# Mutating a minibinder against an EAL domain signalling protein

The target is an EAL domain-containing signalling protein from Pseudomonadota.

Target sequence: MSVCPSCDCRKPLGFGIKMAFQPIVDISDKSVFAHEALVRGENGEGAGRILGQVTEDNKYTFDQSCRVKAIETASRIQLPGSLSINFMPNAIYEPETCLATTLSTARKTGFDRNKIIFEVTEQEQVVSQEFLVEVFEAYRKEGFRTAIDDFGAGYAGLNLLADFQPDILKIDMKLIRDINQNKVKQTLVRSIQQISEELGIQLIAEGIETEDEYKYLRDSGITLMQGYFFQKPMLEAFQNINFP

Starting binder: DYLAFLAAVRRNRKFFVRAYRELLGDDDDFFDDDDFDDDDFEAFRRQNSTFFSTPRFFDRGDLREFFLEVFGQ

Modelled complex:
């Protein structure tokens, strides 16, 4: 029998949340690759209102509630493509226990767990790289895909890539902003493209806001993209993408 | 609560401005944040680890608008 103190399945969150979904598109075939689940307040409150209510005491419940709500809502609205869900490493004491909650939710809703992408950031805040790899391996073993978010100029992620290759890398928005005008960013992204290709990792460019950013990334061969240029997150809904 | 959060952000403004730049990738220098030791910021990060883990759950444009409003006039 497992205990889940970091998830605290018996304790309520104390405030309501809903999920908004932002598409990740594949420009090569004009399809929807996935949607990222992003938190809104129960009445559509903005990020600052909810951010200010997450504390050390409720972070475990918050992380679990976001995961459960994302899967439940995605199933109910028949969200196309994969579902990408953010994960808070500091909220996990036992990876297997929190994994069991995700599996139970996918089973109850009928959401295909092979369509769930588990996103973590590469920042090494309070968890060790070994713990992060343990979490990745537990989720992958159960059929979830894994993604590293905010991959960029920090280079701490190269050591992580040596120990564990995720299914997906998301290029940090800082590297994408104004990339069409910045040769340093162009060089860095091209290097990340080569690493991803040689390791068999899918690459997503995030935070695309302008046509010029899009055109540079398209011409460089990146096909998976996310940003306001395509669509802002939509509360508990999705709609067709107008591809450029 | 939310008002207490706003008060904490204002009391620790320089640290939150630096955190904003790290988390949201904004290179614009709206505010001066170069007057503290890196060791002090790392202590702030450790004491506020939940804040550093939570923003990724939200739309970054919404967060940018929120923080620019709080840090701006």

All structures and mutation outcomes here are computed predictions, not measurements.

## Trial 1

The binder takes valine in place of Thr50, alanine in place of Thr54 and histidine in place of Arg56, which together neither help nor hurt predicted binding. Binder Val50 gives up hydrogen bonds to target Glu56 but packs against it, while the small Ala54 only grazes the target. Binder His56 loses arginine's salt bridges to target Glu119, Asp149 and Asp150, keeping a backbone hydrogen bond to target Asn86. Those bridges may be dispensable, or new contacts elsewhere may compensate. The starting design stays.

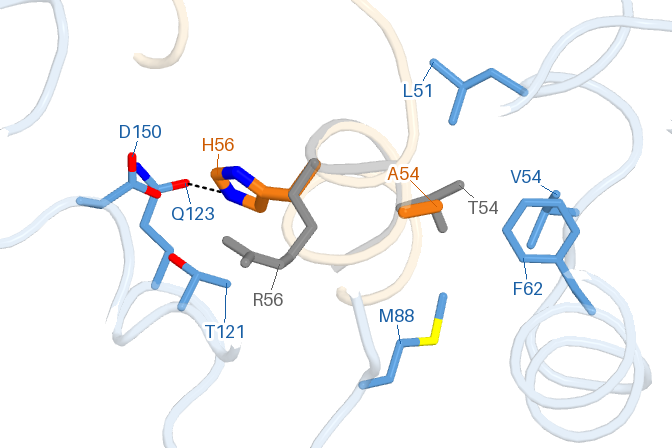
Histidine in place of Arg56 and alanine in place of Thr54 near target Asp150 and Leu51, with old side chains gray, new ones orange and target residues blue. In every panel, a dashed line is a polar contact in that particular model; a bond that most other predictions lack is treated as absent in the text.

## Trial 2

With isoleucine in place of Phe5, alanine in place of Phe51 and isoleucine in place of Phe57, binding is predicted to be far looser. Previously, binder Phe5 and Phe51 lay against target Leu51, while binder Phe57 sat among target Val39, Phe62, Cys66, Phe87 and Met88. Losing so much hydrophobic surface is a plausible cause, but the variant cannot be placed reliably and is dropped.

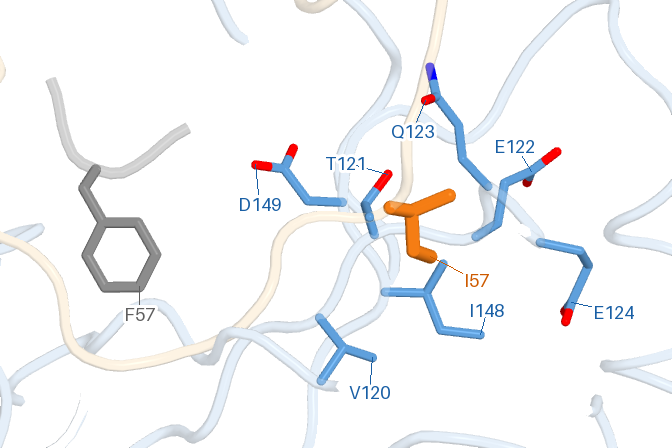
Isoleucine in place of Phe57, overlaid on the earlier pose, with target Thr121, Gln123 and Asp149.

## Trial 3

In this model, arginine in place of Thr50, tyrosine in place of Pro55 and isoleucine in place of Phe57 appear to leave the binder far worse at binding. All lie in its third helix, where the originals touched target Glu56, Leu51 and Phe62, respectively. No dependable pose emerges, so crowding by the two larger side chains and poor filling by isoleucine remain guesses. None is kept.

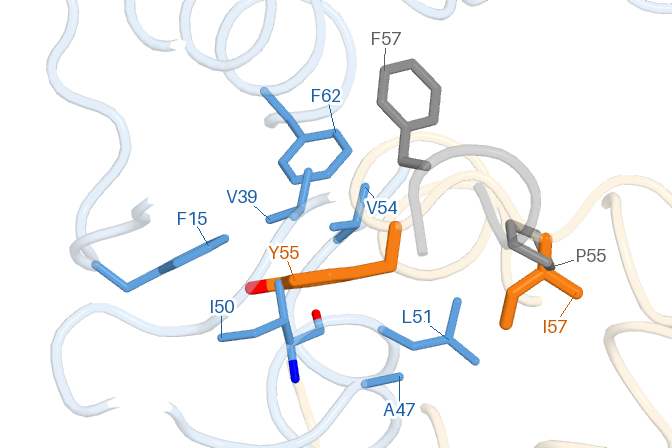
Isoleucine in place of Phe57 and tyrosine in place of Pro55, overlaid on the earlier pose, with target Val39, Leu51 and Phe62.

## Trial 4

For tryptophan in place of Arg45, lysine in place of Arg56 and aspartate in place of Phe57, predicted affinity is sharply down. Binder Arg45 had no steady contact, and lysine preserves the charge at 56. Burying aspartate in the target's largely nonpolar pocket would probably be costly, though the binder's placement is too uncertain to confirm this. The set is dropped.

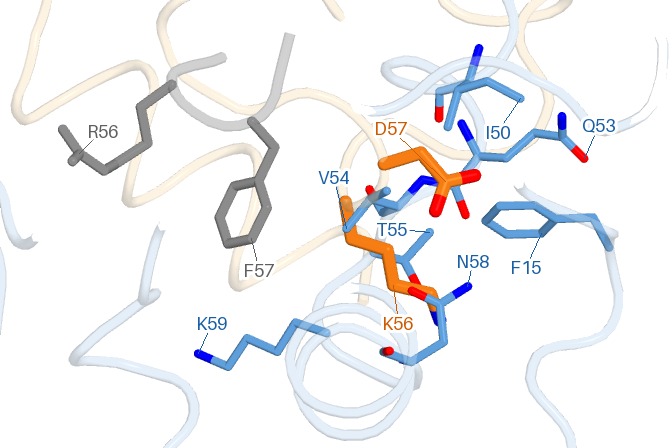
Lysine in place of Arg56 and aspartate in place of Phe57, overlaid on the earlier pose, with target Ile50, Val54 and Lys59.

## Trial 5

The variant with leucine in place of each of Phe5, Asp27 and Thr54 is a worse predicted binder than the best design so far. Binder Leu5 keeps the old partners, Leu27 makes no steady contact, and Leu54 additionally reaches target Met88. However, binder Pro55 loses its packing against target Leu51, and binder Arg60 its salt bridge to target Glu206. Extra bulk at 54 may shift the helix. The starting design stays.

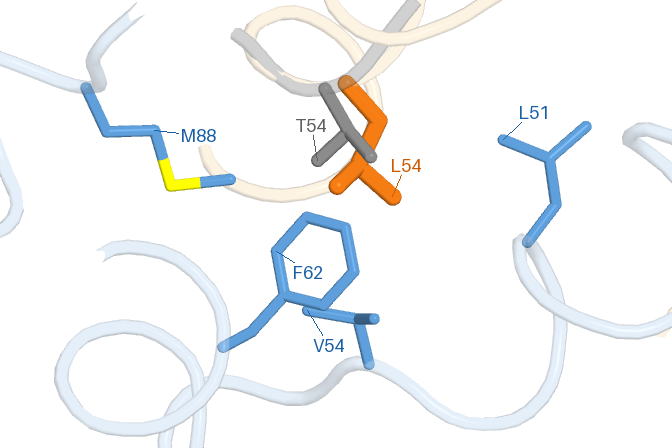
Leucine in place of Thr54 beside target Leu51, Val54, Phe62 and Met88.

## Trial 6

Aspartate in place of Tyr2, tyrosine in place of Phe58 and isoleucine in place of Asp59 are evaluated together and greatly hurt predicted binding. Binder Tyr2 rested on target Arg49, and binder Phe58 on a nonpolar patch around target Ile50. Binder Asp59 hydrogen-bonded to target Tyr228, which an isoleucine side chain cannot do. Mismatched polarity is possible, but no reliable pose supports it, and the variant is dropped.

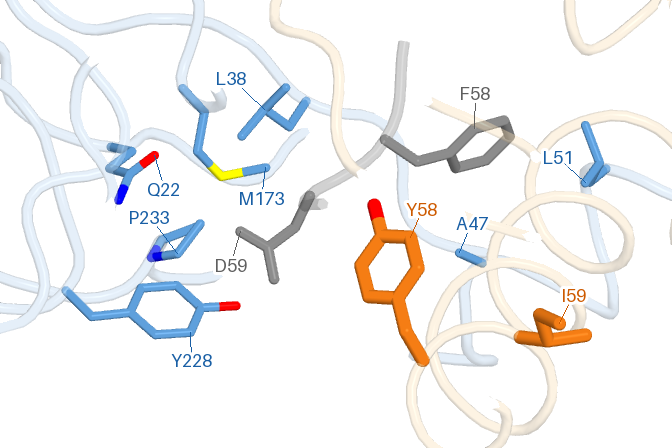
Tyrosine in place of Phe58 and isoleucine in place of Asp59, overlaid on the earlier pose, with target Ala47, Tyr228 and Pro233.

## Trial 7

With asparagine in place of Thr50, leucine in place of Phe51 and isoleucine in place of Phe57, the binder is expected to be far looser. Its Asn50 hydrogen-bonds to the backbone of target Val54 instead of to Glu56, and its new leucine still meets target Leu51. Binder Ile57 keeps the backbone hydrogen bond to target Val39 but loses target Cys66, Asn86 and Phe87, suggesting that it underfills the pocket. Nothing carries forward.

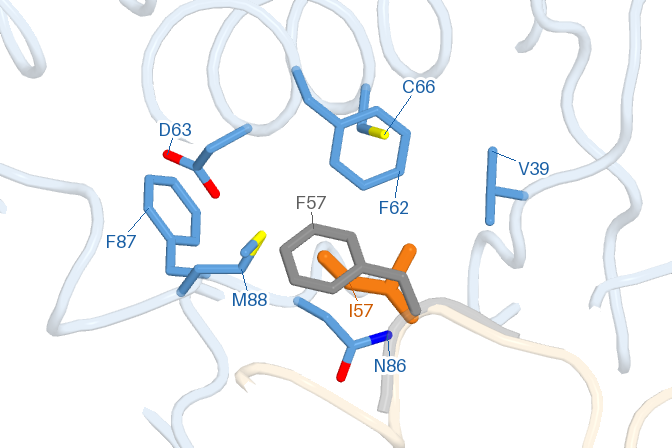
Isoleucine in place of Phe57 among target Val39, Phe62, Cys66 and Phe87.

## Trial 8

In this model, glutamate in place of Leu3, valine in place of Leu6 and valine in place of Phe36 appear to improve binding. These sites, in the binder's first helix and a loop, make no steady target contact before or after. Elsewhere, binder Asp62 gains a hydrogen bond to the backbone of target Ala47, while binder Arg56 loses its salt bridge to target Asp149. The contacts do not clearly explain the gain. This becomes the best design so far.

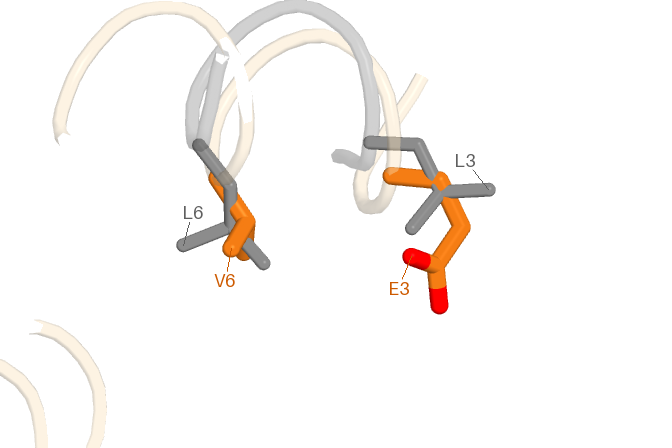
Glutamate in place of Leu3 and valine in place of Leu6, with no target residue close enough to draw.

## Trial 9

For valine in place of Phe58, glycine in place of Asp62 and glutamate in place of Arg64, computed affinity falls steeply. Glycine removes the carboxylate that paired with target Arg40 and may loosen the binder's fourth helix. Valine shrinks a hydrophobic contact, and glutamate reverses a charge near target Met173. Without a trustworthy pose, these explanations stay tentative. The set is dropped.

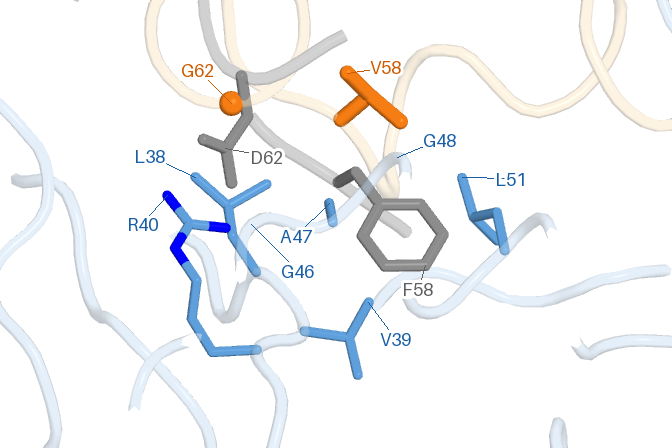
Valine in place of Phe58 and glycine in place of Asp62, with target Val39, Arg40 and Ala47.

## Trial 10

Tryptophan in place of Tyr2, serine in place of Glu22 and arginine in place of Phe57 give a worse predicted binder. Its Trp2 keeps the same partners, and its Ser22 rests against target Lys174. Binder Arg57 retains most pocket contacts and forms a salt bridge with target Asp63, but loses target Cys66. The charge pair may not repay the cost of burying arginine. The trial 8 design stays.

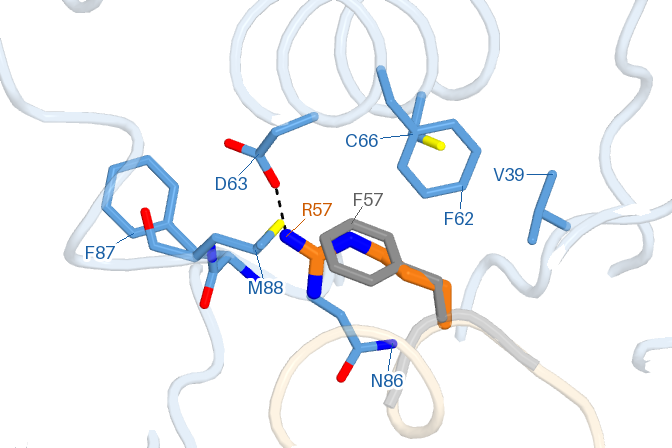
Arginine in place of Phe57 among target Phe62, Asp63 and Cys66.

## Trial 11

Evaluated together, valine in place of Thr50, alanine in place of Pro55 and valine in place of Phe58 help predicted binding. Binder Val50 trades a hydrogen bond to target Glu56 for packing, Ala55 only brushes target Leu51, and Val58 keeps just target Ala47 and Ile50. Meanwhile, binder Arg56 regains its hydrogen bond to target Asn86 and salt bridge to target Asp149, and binder Glu42 hydrogen-bonds to target Tyr155. Smaller side chains may let the third helix settle differently. Valine at 58 is evidently tolerable in this setting, despite trial 9. This becomes the best design so far.

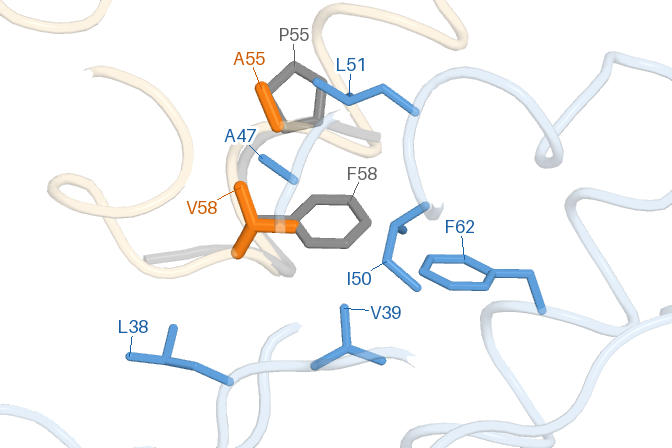
Valine in place of Phe58 and alanine in place of Pro55 near target Ala47, Ile50 and Leu51.

## Trial 12

With serine in place of Asp1, valine in place of Leu24 and histidine in place of Arg56, predicted binding is on par with the best design so far. Binder Ser1 has no steady contact, and Val24 draws back from target Met173. Binder His56 loses the salt bridges but packs against target Thr121 and Gln123, again suggesting that those bridges are optional. The mutations are not kept.

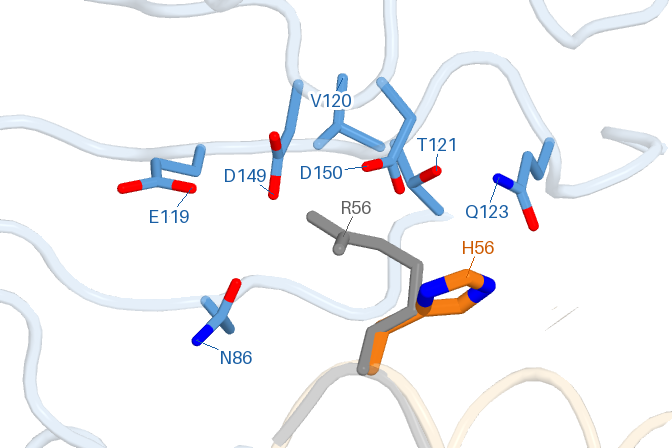
Histidine in place of Arg56 near target Asn86, Thr121, Gln123 and Asp149.

## Trial 13

In this model, tyrosine in place of Arg45, threonine in place of Phe57 and tyrosine in place of Leu63 appear to weaken binding greatly. Binder Arg45 had hydrogen-bonded to target Tyr155, and binder Leu63 lay against target Ala47. Small, polar threonine probably fills the target's pocket poorly, although no reliable complex is available to inspect. The variant is dropped.

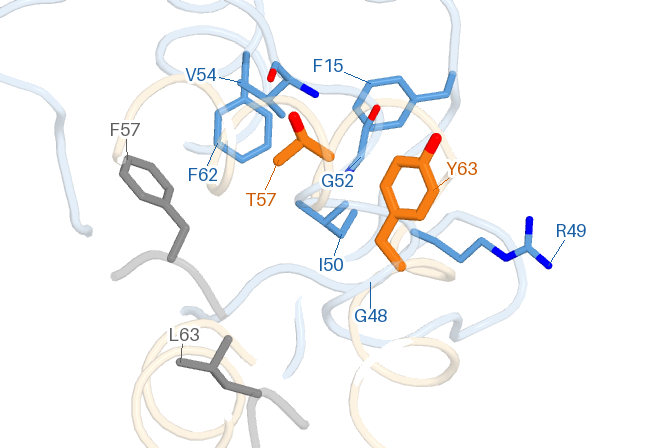
Threonine in place of Phe57 and tyrosine in place of Leu63, overlaid on the earlier pose, with target Gly48, Ile50 and Phe62.

## Trial 14

For phenylalanine in place of Glu42, methionine in place of Gly61 and tyrosine in place of Phe66, predicted affinity is down. Binder Tyr66 still covers target Gly48, but packing by binder Phe42 and Met61 replaces hydrogen bonds to target Tyr155 and Tyr228. Binder Asp62 also loses its salt bridge to target Arg40. Nonpolar bulk seems a poor exchange for these polar links. The trial 11 design stays.

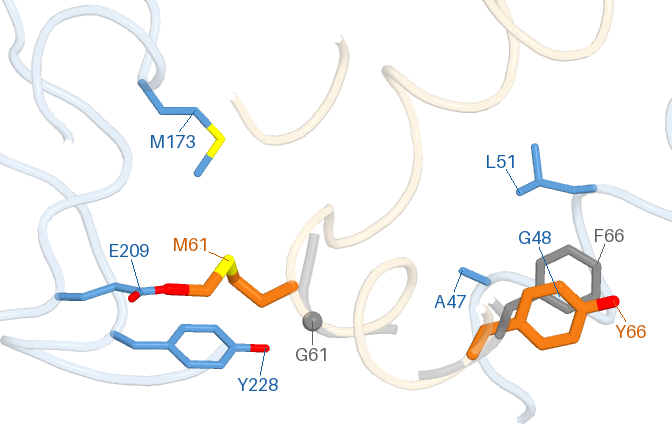
Methionine in place of Gly61 and tyrosine in place of Phe66 near target Gly48, Glu209 and Tyr228.

## Trial 15

Threonine in place of Phe5, leucine in place of Val50 and isoleucine in place of Phe57 make a worse predicted binder. Its Leu50 additionally reaches target Lys59, but its Thr5 scarcely meets target Leu51 and Gly52. Binder Ile57 again misses target Cys66 and Phe87. The lost aromatic packing may outweigh new hydrogen bonds to target Gly52 and Asn90. The set is dropped.

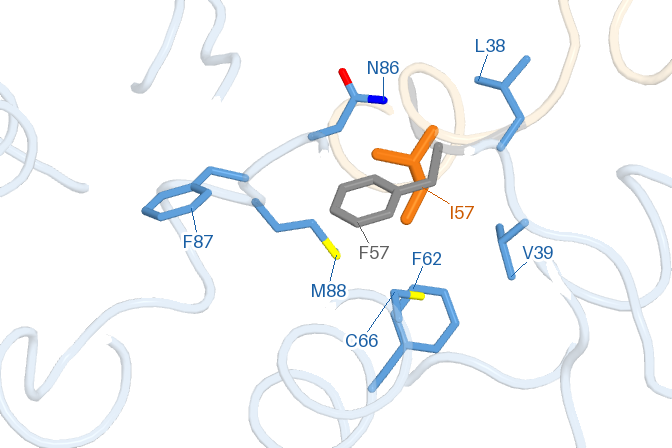
Isoleucine in place of Phe57 among target Phe62, Cys66, Phe87 and Met88.

## Trial 16

Proline in place of Asp32, alanine in place of Thr54 and histidine in place of Arg56 neither help nor hurt computed binding. Binder position 32 lies in a loop with no steady target contact, and Ala54 keeps only target Val54. Binder His56 again preserves the backbone hydrogen bond to target Asn86, which may matter more than the charge. The trial 11 design stays.

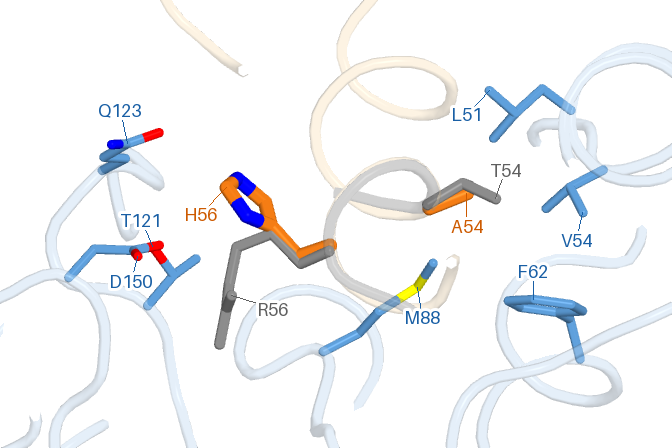
Histidine in place of Arg56 and alanine in place of Thr54 near target Val54, Thr121 and Gln123.

## The resulting design

The overall best is the trial 11 design, predicted to bind far better than the start, with a confidently modelled interface. It carries Glu3, Val6 and Val36 from trial 8, plus Val50, Ala55 and Val58.

Final binder: DYEAFVAAVRRNRKFFVRAYRELLGDDDDFFDDDDVDDDDFEAFRRQNSVFFSTARFVDRGDLREFFLEVFGQ

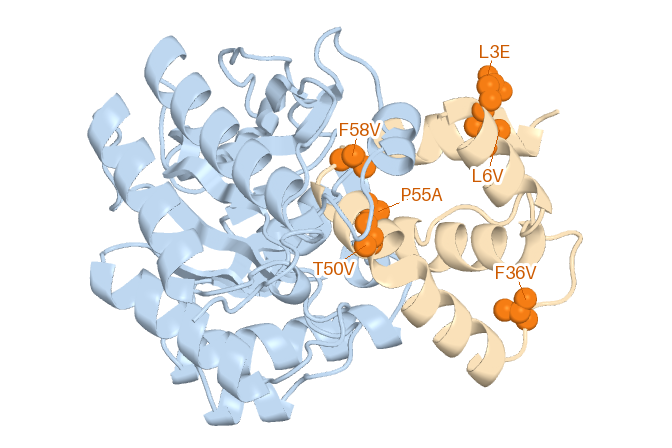
The whole final complex, with the target pale blue, the binder pale orange and side chains that differ from the start as orange spheres.

## What the target wants

The predictions most consistently favor phenylalanine at binder position 57, filling the pocket of target Phe62, Cys66, Phe87 and Met88. Every variant with isoleucine, threonine, aspartate or arginine there fares worse, though always alongside other mutations. More tentatively, they favor an aromatic binder Phe5 over target Leu51 and Gly52. They also lean toward keeping the polar links: binder Glu42 and Arg45 to target Tyr155, binder Asp59 and Gly61 to target Tyr228, and binder Asp62 to target Arg40.

In the combinations tried, the binder accepts small nonpolar side chains at 50, 54, 55 and 58, and arginine or histidine at 56. The predictions disfavor sets that add bulk at 54, 55 or 61, strip out those polar links, or remove the ring at 57.